Changes to a minibinder against a thioredoxin family protein

The target is a thioredoxin family protein from Bdellovibrionales.

Target sequence: MALHPIFQDFPMPQLRPQNFDEFTQTDDGKIVAVFFWGHNCPNCDVAKRMIHQEMESYRAFGFQWYHVNTYEDADLGTRFGLHGIPTFLFFKNRRLLGRATSFPGHDEFLGVLETLRKKHA

Starting binder: DLEAALRRALEQLVDALRNPDEDNLRRLYKYQDRFVDALNDYGRSQGYSGGLDEAGKEIYKALVFDPDDEDDIKKLVAFLTSDEVQRALFGQ

The two are predicted to dock like this:
Amino acid sequence: MALHPIFQDFPMPQLRPQNFDEFTQTDDGKIVAVFFWGHNCPNCDVAKRMIHQEMESYRAFGFQWYHVNTYEDADLGTRFGLHGIPTFLFFKNRRLLGRATSFPGHDEFLGVLETLRKKHA
Amino acid sequence: DLEAALRRALEQLVDALRNPDEDNLRRLYKYQDRFVDALNDYGRSQGYSGGLDEAGKEIYKALVFDPDDEDDIKKLVAFLTSDEVQRALFGQ
């Protein structure tokens, strides 16, 4: 199945169980954002579309983004106790900074990123 | 009743935040996820197309916290139990 163009255009490389820790538990001082999504998820589709539409606003935060397909890698969803998708996990310096559940809209989600930048960047 | 479900979800989240347990980050995230779902369900029932009213939007932004930062958790609990949030979600 073809991936949404946002994952190539942003870009957001895919993480798999085998490389998840390598790319999320880094010491480089960047905030890592991981977008957990899956099939038959209308709110995931909204998130993909809106982040793609406003891509430069999201890229401007300087976070390193990845995605996880929870249908392909269900054990990553289980590992983090996900009860719904989309879910966004945020990491820095080997530490989970927090998570955002669901995607309520562009402005609301930018507010999350601004909070993370102010506190941890 | 969506308001009652929202009240229960908020109470469960606050209880989890106040009683951290060495096993319990997964339980905390479960209650956070349930609370966000209850906010969206309630907002939709009140006619908000995105699921969140203005109070819900402010609460959503506040829910980003570091679970290992005791001050973060303390501030979040104070916010969620504040008269402001209680009136915005349940008051007249």

Every structure and every effect on binding described here comes from computation, and none is measured in an experiment.

Trial 1. D72Q leaves the modelled interface essentially unchanged. Binder D72, in helix 4, forms a salt bridge with target K119, whereas the neutral glutamine only grazes K119 and H120. Elsewhere, binder V64 picks up a contact with target A100. The charge pair appears dispensable in this setting, but nothing is gained overall, and the starting design remains the incumbent.

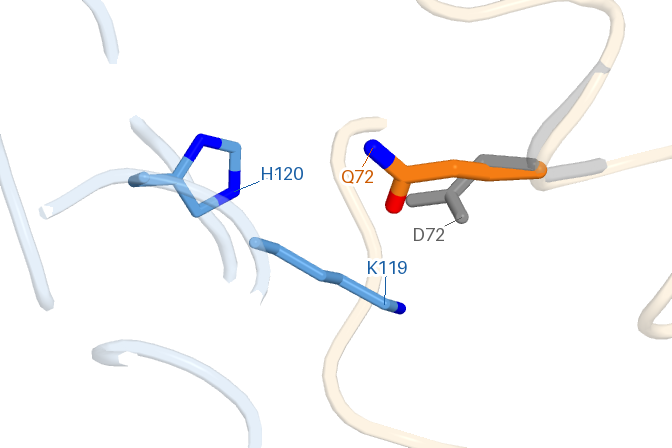
D72Q near target K119 and H120, with the old side chain gray, the new one orange and the target's residues blue. Each close-up shows one of several predicted models, with close polar atoms joined by dashes; the text counts only contacts that most of the models share.

Trial 2. With Y60F+F65L, the modelled interface deteriorates sharply. Binder Y60, in helix 3, lies against target P104, E108 and V112 and hydrogen bonds to the S102 backbone, while binder F65, in the following loop, only brushes target L97 and G98. The variant cannot be placed reliably on the target. Loss of the tyrosine hydroxyl is a plausible cause, though F65L may contribute. The pair is dropped.

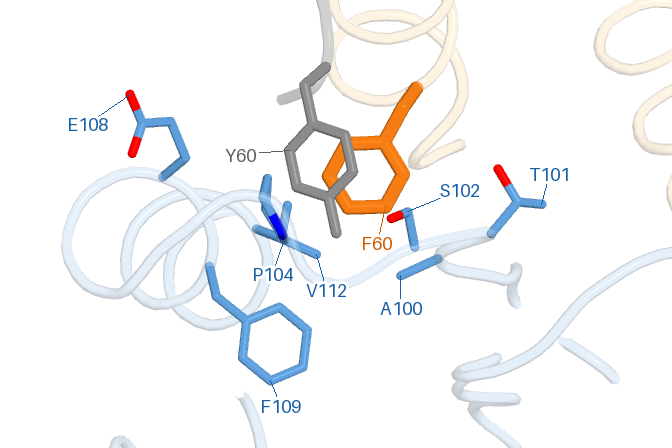
Y60F with target T101, S102, P104, E108 and V112.

Trial 3. K61V causes a large deterioration of the modelled interface. Binder K61 rests against G111 in a target helix, and with valine there the prediction finds no dependable binding arrangement. Valine branches close to the backbone, which may suit neither binder helix 3 nor a close approach to the glycine. The incumbent keeps its lysine.

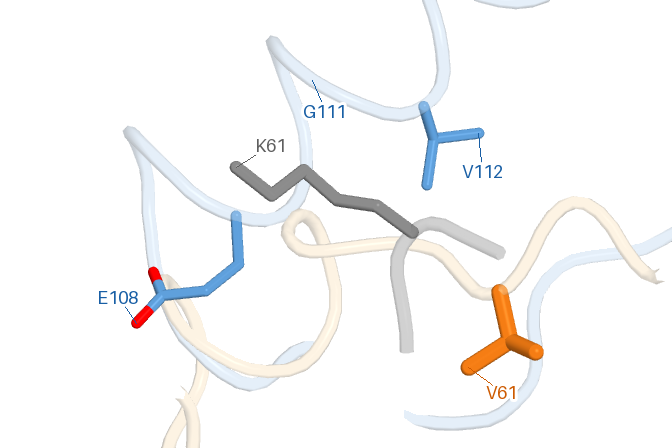
K61V beside target E108, G111 and V112, with the variant overlaid on the earlier design's pose.

Trial 4. The modelled interface deteriorates severely with Y60A. A methyl group can neither span target P104, E108 and V112 nor hydrogen bond to the S102 backbone, and the binder's placement becomes uncertain. Made alone, this change shows that the prediction depends on the tyrosine side chain, without separating ring from hydroxyl. Y60 stays.

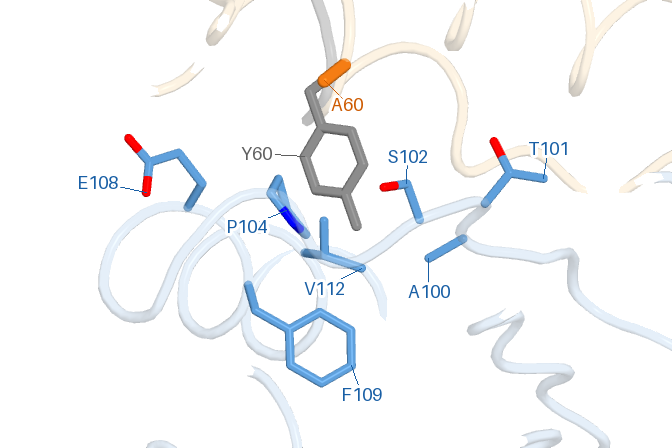
Y60A with target S102, P104, E108 and V112.

Trial 5. Under D33G+Y60L, the modelled interface deteriorates greatly. Binder D33, in helix 2, makes a salt bridge with target R99 and hydrogen bonds to T101 and the H83 backbone. Glycine removes that side chain and tends to loosen helices, while leucine at 60 offers neither a ring nor a hydroxyl. No trustworthy complex emerges, and either change could be responsible. Both are discarded.

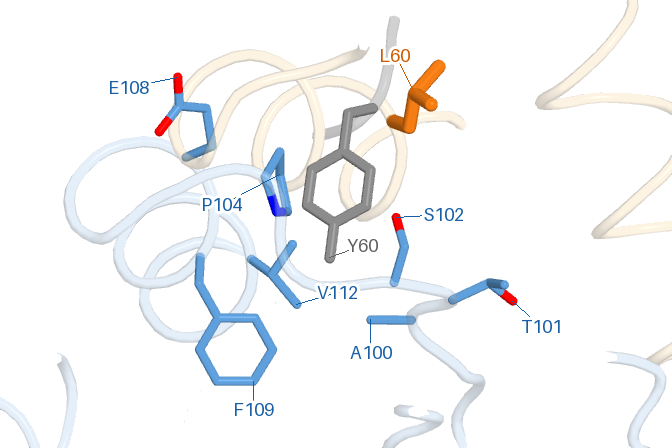
Y60L among target S102, P104, E108 and V112, with the variant overlaid on the earlier design's pose.

Trial 6. Y60I also makes the modelled interface deteriorate markedly, leaving the binding arrangement unresolved. Isoleucine is hydrophobic, but it is shorter than tyrosine and has no polar group to offer the target S102 backbone. Together with the other changes at 60, this suggests that nonpolar character alone is insufficient here. The incumbent stands.

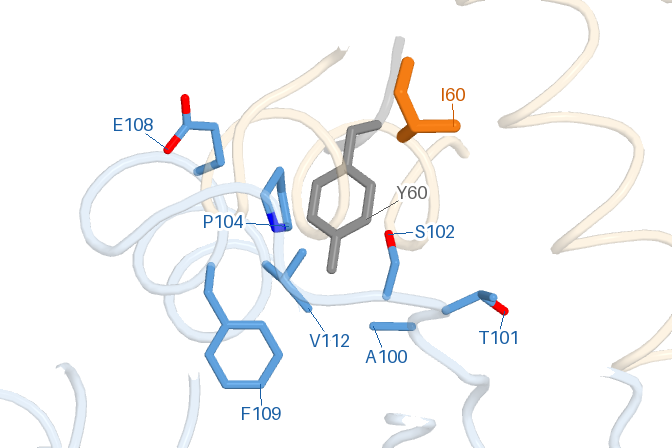
Y60I among target S102, P104, E108 and V112, with the variant overlaid on the earlier design's pose.

Trial 7. For G50T+L63V, the modelled interface deteriorates by a wide margin. Binder G50, in a loop, and L63, in helix 3, make only glancing contact with target P104 and R99 respectively, yet the variant has no reliable placement. Those contacts do not explain the result. The loop may need glycine's flexibility, or the helix may tolerate valine poorly. Neither change is kept.

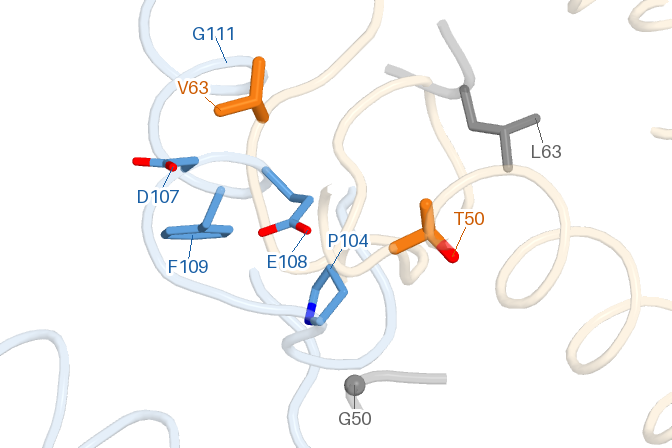
G50T+L63V with target P104, D107, E108 and G111, with the variant overlaid on the earlier design's pose.

Trial 8. With K30Y+N40R, the modelled interface improves greatly. Both positions lie in binder helix 2. Y30 leans on target H83, as the lysine does. N40 offers one hydrogen bond to target S102, but R40 hydrogen bonds to N43, S102 and the F103 backbone and lies along S102 and P104. Binder L52 also gains contact with target E108, and Y60 adds a hydrogen bond to the target T101 backbone. Arginine's reach and multiple donors seem well suited to this loop, though Y30 may share the credit. The variant becomes the incumbent.

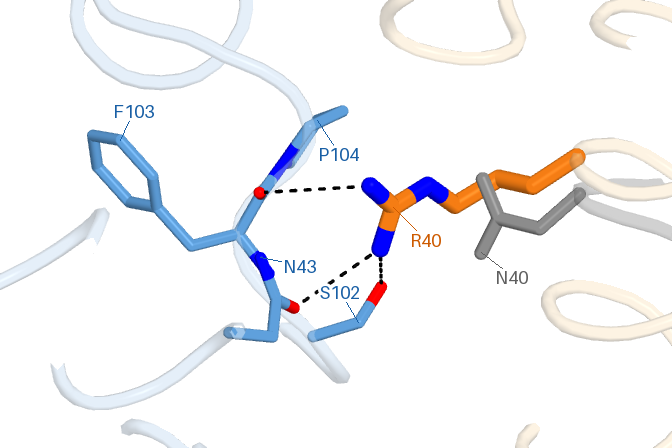
N40R with target N43, S102, F103 and P104.

Trial 9. L52F+K61R makes the modelled interface deteriorate. In its binder loop, F52 still touches target P104 and E108, and R61 still meets target G111, but binder R40 loses its contact with P104. The larger ring may disturb the way positions 40 and 52 share that proline, although the two changes are not separated here. The incumbent is retained.

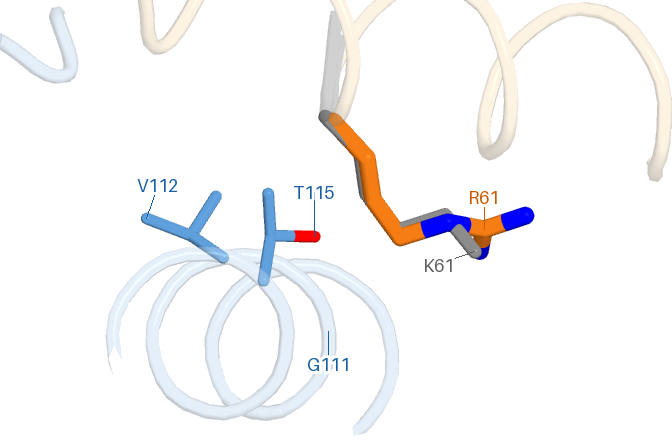
K61R beside target G111, V112 and T115.

Trial 10. The modelled interface holds about level with R26S+K57H. In helix 2, binder R26 hydrogen bonds to the target T78 backbone, while S26 bonds to H83 instead. In helix 3, H57 preserves the lysine's contact with target E108. Binder Y29 loses contact with target L96, and binder Q32 loses its hydrogen bond to the target R99 backbone. Gains and losses may simply cancel, and the pair is not adopted.

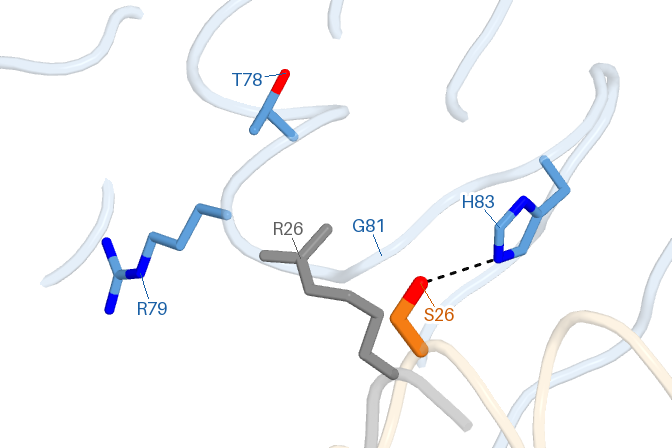
R26S near target T78, R79, G81 and H83.

Trial 11. On its own, L52F makes the modelled interface deteriorate sharply. The phenylalanine touches target P104 but no longer E108. Binder R40 loses both its hydrogen bond to target N43 and its contact with P104, and binder V64 parts from target G98. Leucine appears to fit this spot better than a rigid ring, and it stays. Since the loss is larger than in trial 9, R61 may have softened the effect there.

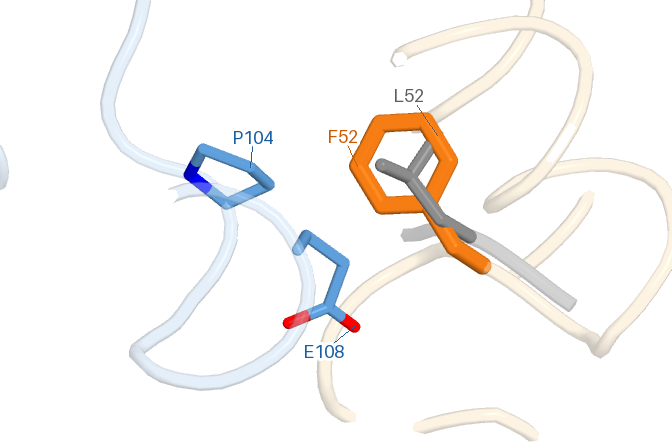
L52F beside target P104 and E108.

Trial 12. A large deterioration of the modelled interface follows D37Q+R40N. Binder position 37, in helix 2, has no consistent target contact with either side chain. Asparagine at 40 keeps only a hydrogen bond to target S102, giving up N43, F103 and P104. Binder Y60 also loses its bond to the target T101 backbone, and V64 its contact with target G98. The contacts point to the missing arginine, although D37Q is not excluded. Both changes are set aside.

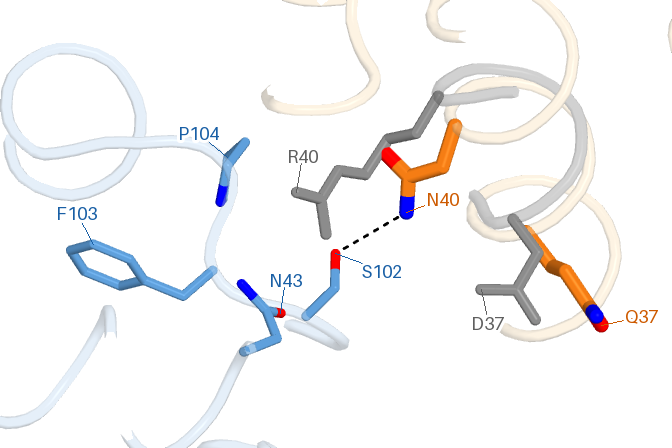
D37Q+R40N with target N43, S102, F103 and P104.

Trial 13. K61A improves the modelled interface. Alanine keeps the contact with target G111, and three hydrogen bonds appear elsewhere: binder R26 to the target R79 backbone, the binder Y29 backbone to target R99, and the binder V64 backbone to target K119. Alanine favors helices and, unlike valine, is unbranched, so it may let helix 3 settle more closely against the glycine. This variant is the new incumbent.

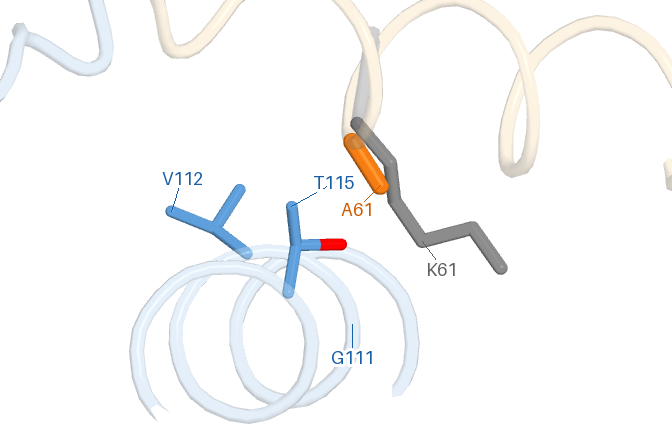
K61A beside target G111, V112 and T115.

Trial 14. With G43Y, the modelled interface improves. Binder position 43, in helix 2, makes no sustained target contact before or after. Elsewhere, the binder L52 backbone gains a hydrogen bond to target E108 and binder K57 forms a salt bridge with target D107, while binder D33 loses its hydrogen bond to target T101. The benefit is presumably indirect, perhaps from a steadier helix once glycine is replaced. Y43 joins the incumbent.

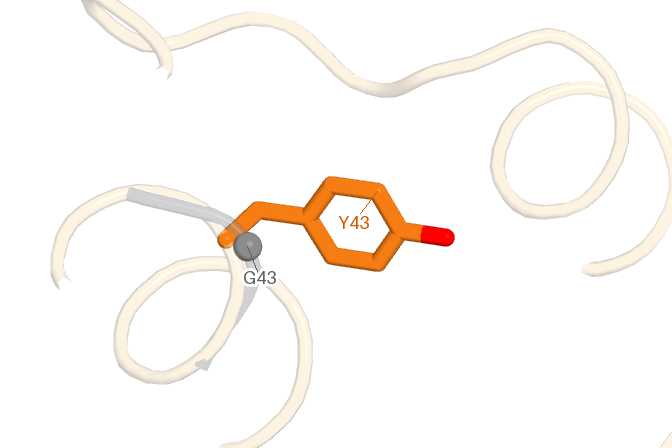
G43Y, with no target residue close enough to be drawn.

Trial 15. The modelled interface deteriorates with R26E+R40V. Glutamate cannot donate the hydrogen bonds that binder R26 makes to the target T78 and R79 backbone, and it only skims that region. V40 still touches target P104 but cannot hydrogen bond to N43 or S102. Binder L25 and Y29 both lose target L96, and Y29 also loses G98. Either lost arginine could matter, and the incumbent keeps both.

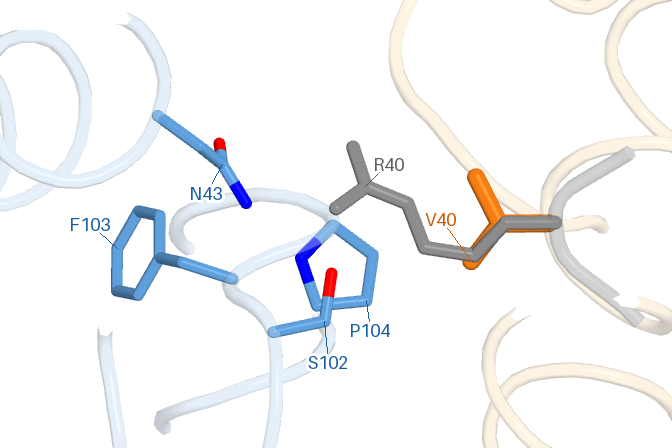
R40V with target N43, S102, F103 and P104.

Trial 16. D33N+F65H leads the modelled interface to deteriorate heavily. Binder D33 pairs with target R99 and rests against T101, whereas the uncharged N33 makes only faint contacts. H65, like the phenylalanine, hardly engages the target. Binder D37 gains a hydrogen bond to target S102, but binder L25 loses target L96 and R26 loses its bonds to the target T78 and R79 backbone. The lost salt bridge is a likely cause, though F65H could also disturb the binder. The pair is rejected.

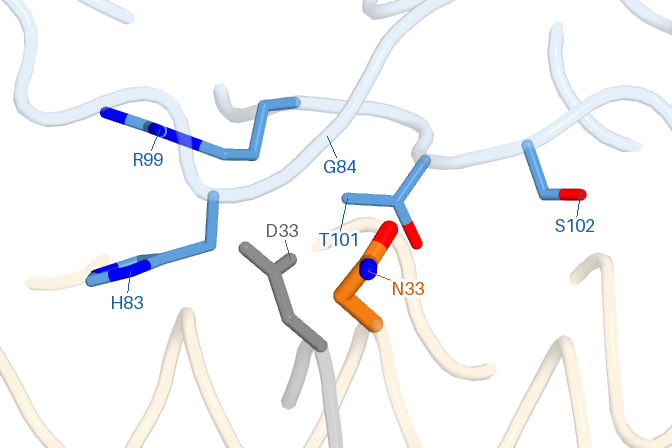
D33N near target H83, R99, T101 and S102.

Trial 17. Under L25M+D37Q, the modelled interface improves. In helix 2, binder L25 touches only target L96, while the longer, flexible methionine reaches both L96 and F80. Q37 again has no lasting target contact. Binder Y29 gains a hydrogen bond to the target R99 backbone, and R40 gains contact with target S102. Better coverage of the hydrophobic patch is a reasonable explanation, but neither change is tested alone. Both enter the incumbent.

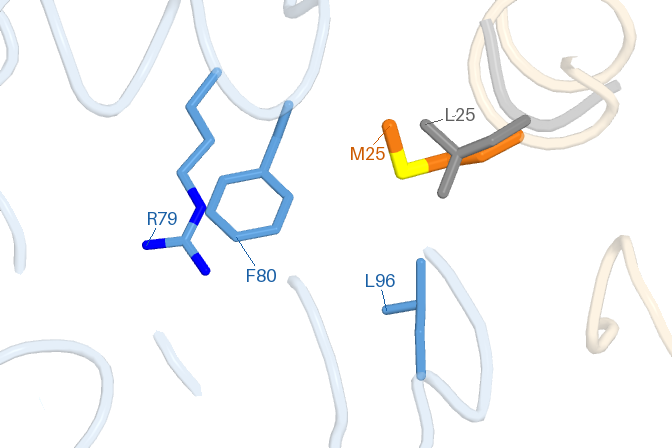
L25M with target R79, F80 and L96.

Trial 18. L52Q+D72L makes the modelled interface deteriorate steeply. Binder L52 sits against target P104 and E108, but the polar Q52 only brushes D107 and E108, and L72 gives up the salt bridge with target K119. The binder shifts: its A61 and V64 gain target T115 and A100 respectively, while M25 loses target F80 and L96, and R26 its bond to the target T78 backbone. Because D72Q is tolerated in trial 1, position 52 is the likelier cause, though leucine at 72 may behave differently. The incumbent stands.

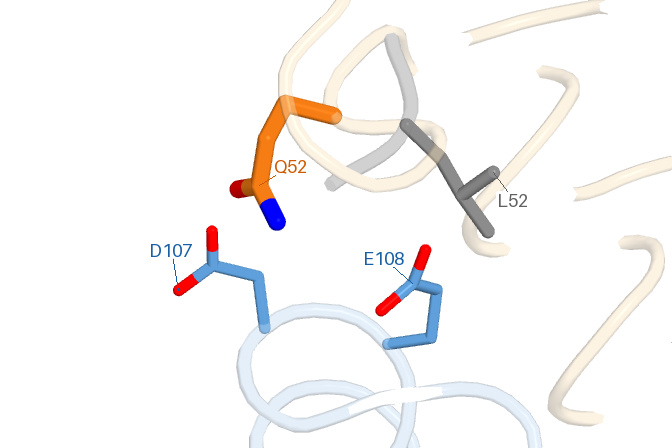
L52Q near target D107 and E108, with the old binder overlaid on the new pose.

The best design is the incumbent from trial 17, carrying L25M+K30Y+D37Q+N40R+G43Y+K61A. Its modelled interface is greatly improved over the start and is predicted with confidence.

Final binder: DLEAALRRALEQLVDALRNPDEDNMRRLYYYQDRFVQALRDYYRSQGYSGGLDEAGKEIYAALVFDPDDEDDIKKLVAFLTSDEVQRALFGQ

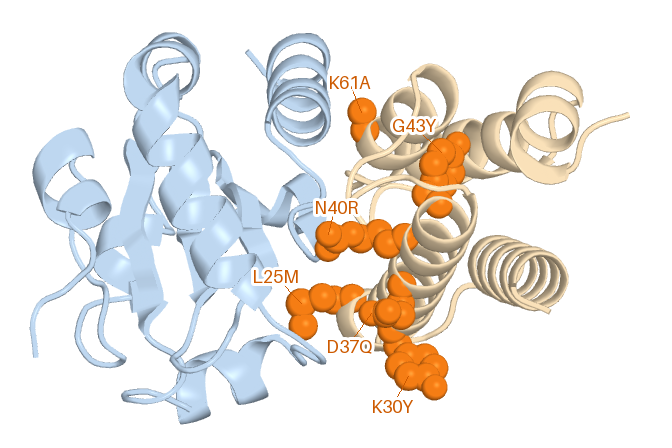
The whole final complex, with the target pale blue, the binder pale orange and the side chains that differ from the start as orange spheres.

The predictions favor a binder that surrounds the target's S102 to P104 loop with three side chains. Tyrosine at 60 combines a ring against target P104, E108 and V112 with hydrogen bonds to the T101 and S102 backbone. Arginine at 40 supplies a long donor that reaches target N43 and S102. Leucine at 52 provides a nonpolar, nonaromatic contact with P104 and E108. Opposite target G111, alanine is preferred at 61.

Along helix 2, the predictions favor aspartate at 33 opposite target R99, and a flexible hydrophobic residue at 25 for target F80 and L96, though both inferences rest on paired changes. The same caveat applies to Y30 against target H83, and to a hydrogen bond donor at 26. Binder Y29, Q32, V64 and D66 line the target strand from R95 to R99, but are never varied. Tyrosine at 43 helps without steadily touching the target, while the charge at 72 appears optional.

The predictions disfavor aliphatic side chains at 60, phenylalanine at 52 and valine at 61. With less certainty, they also disfavor glutamine at 52, shorter side chains at 40 and loss of the negative charge at 33.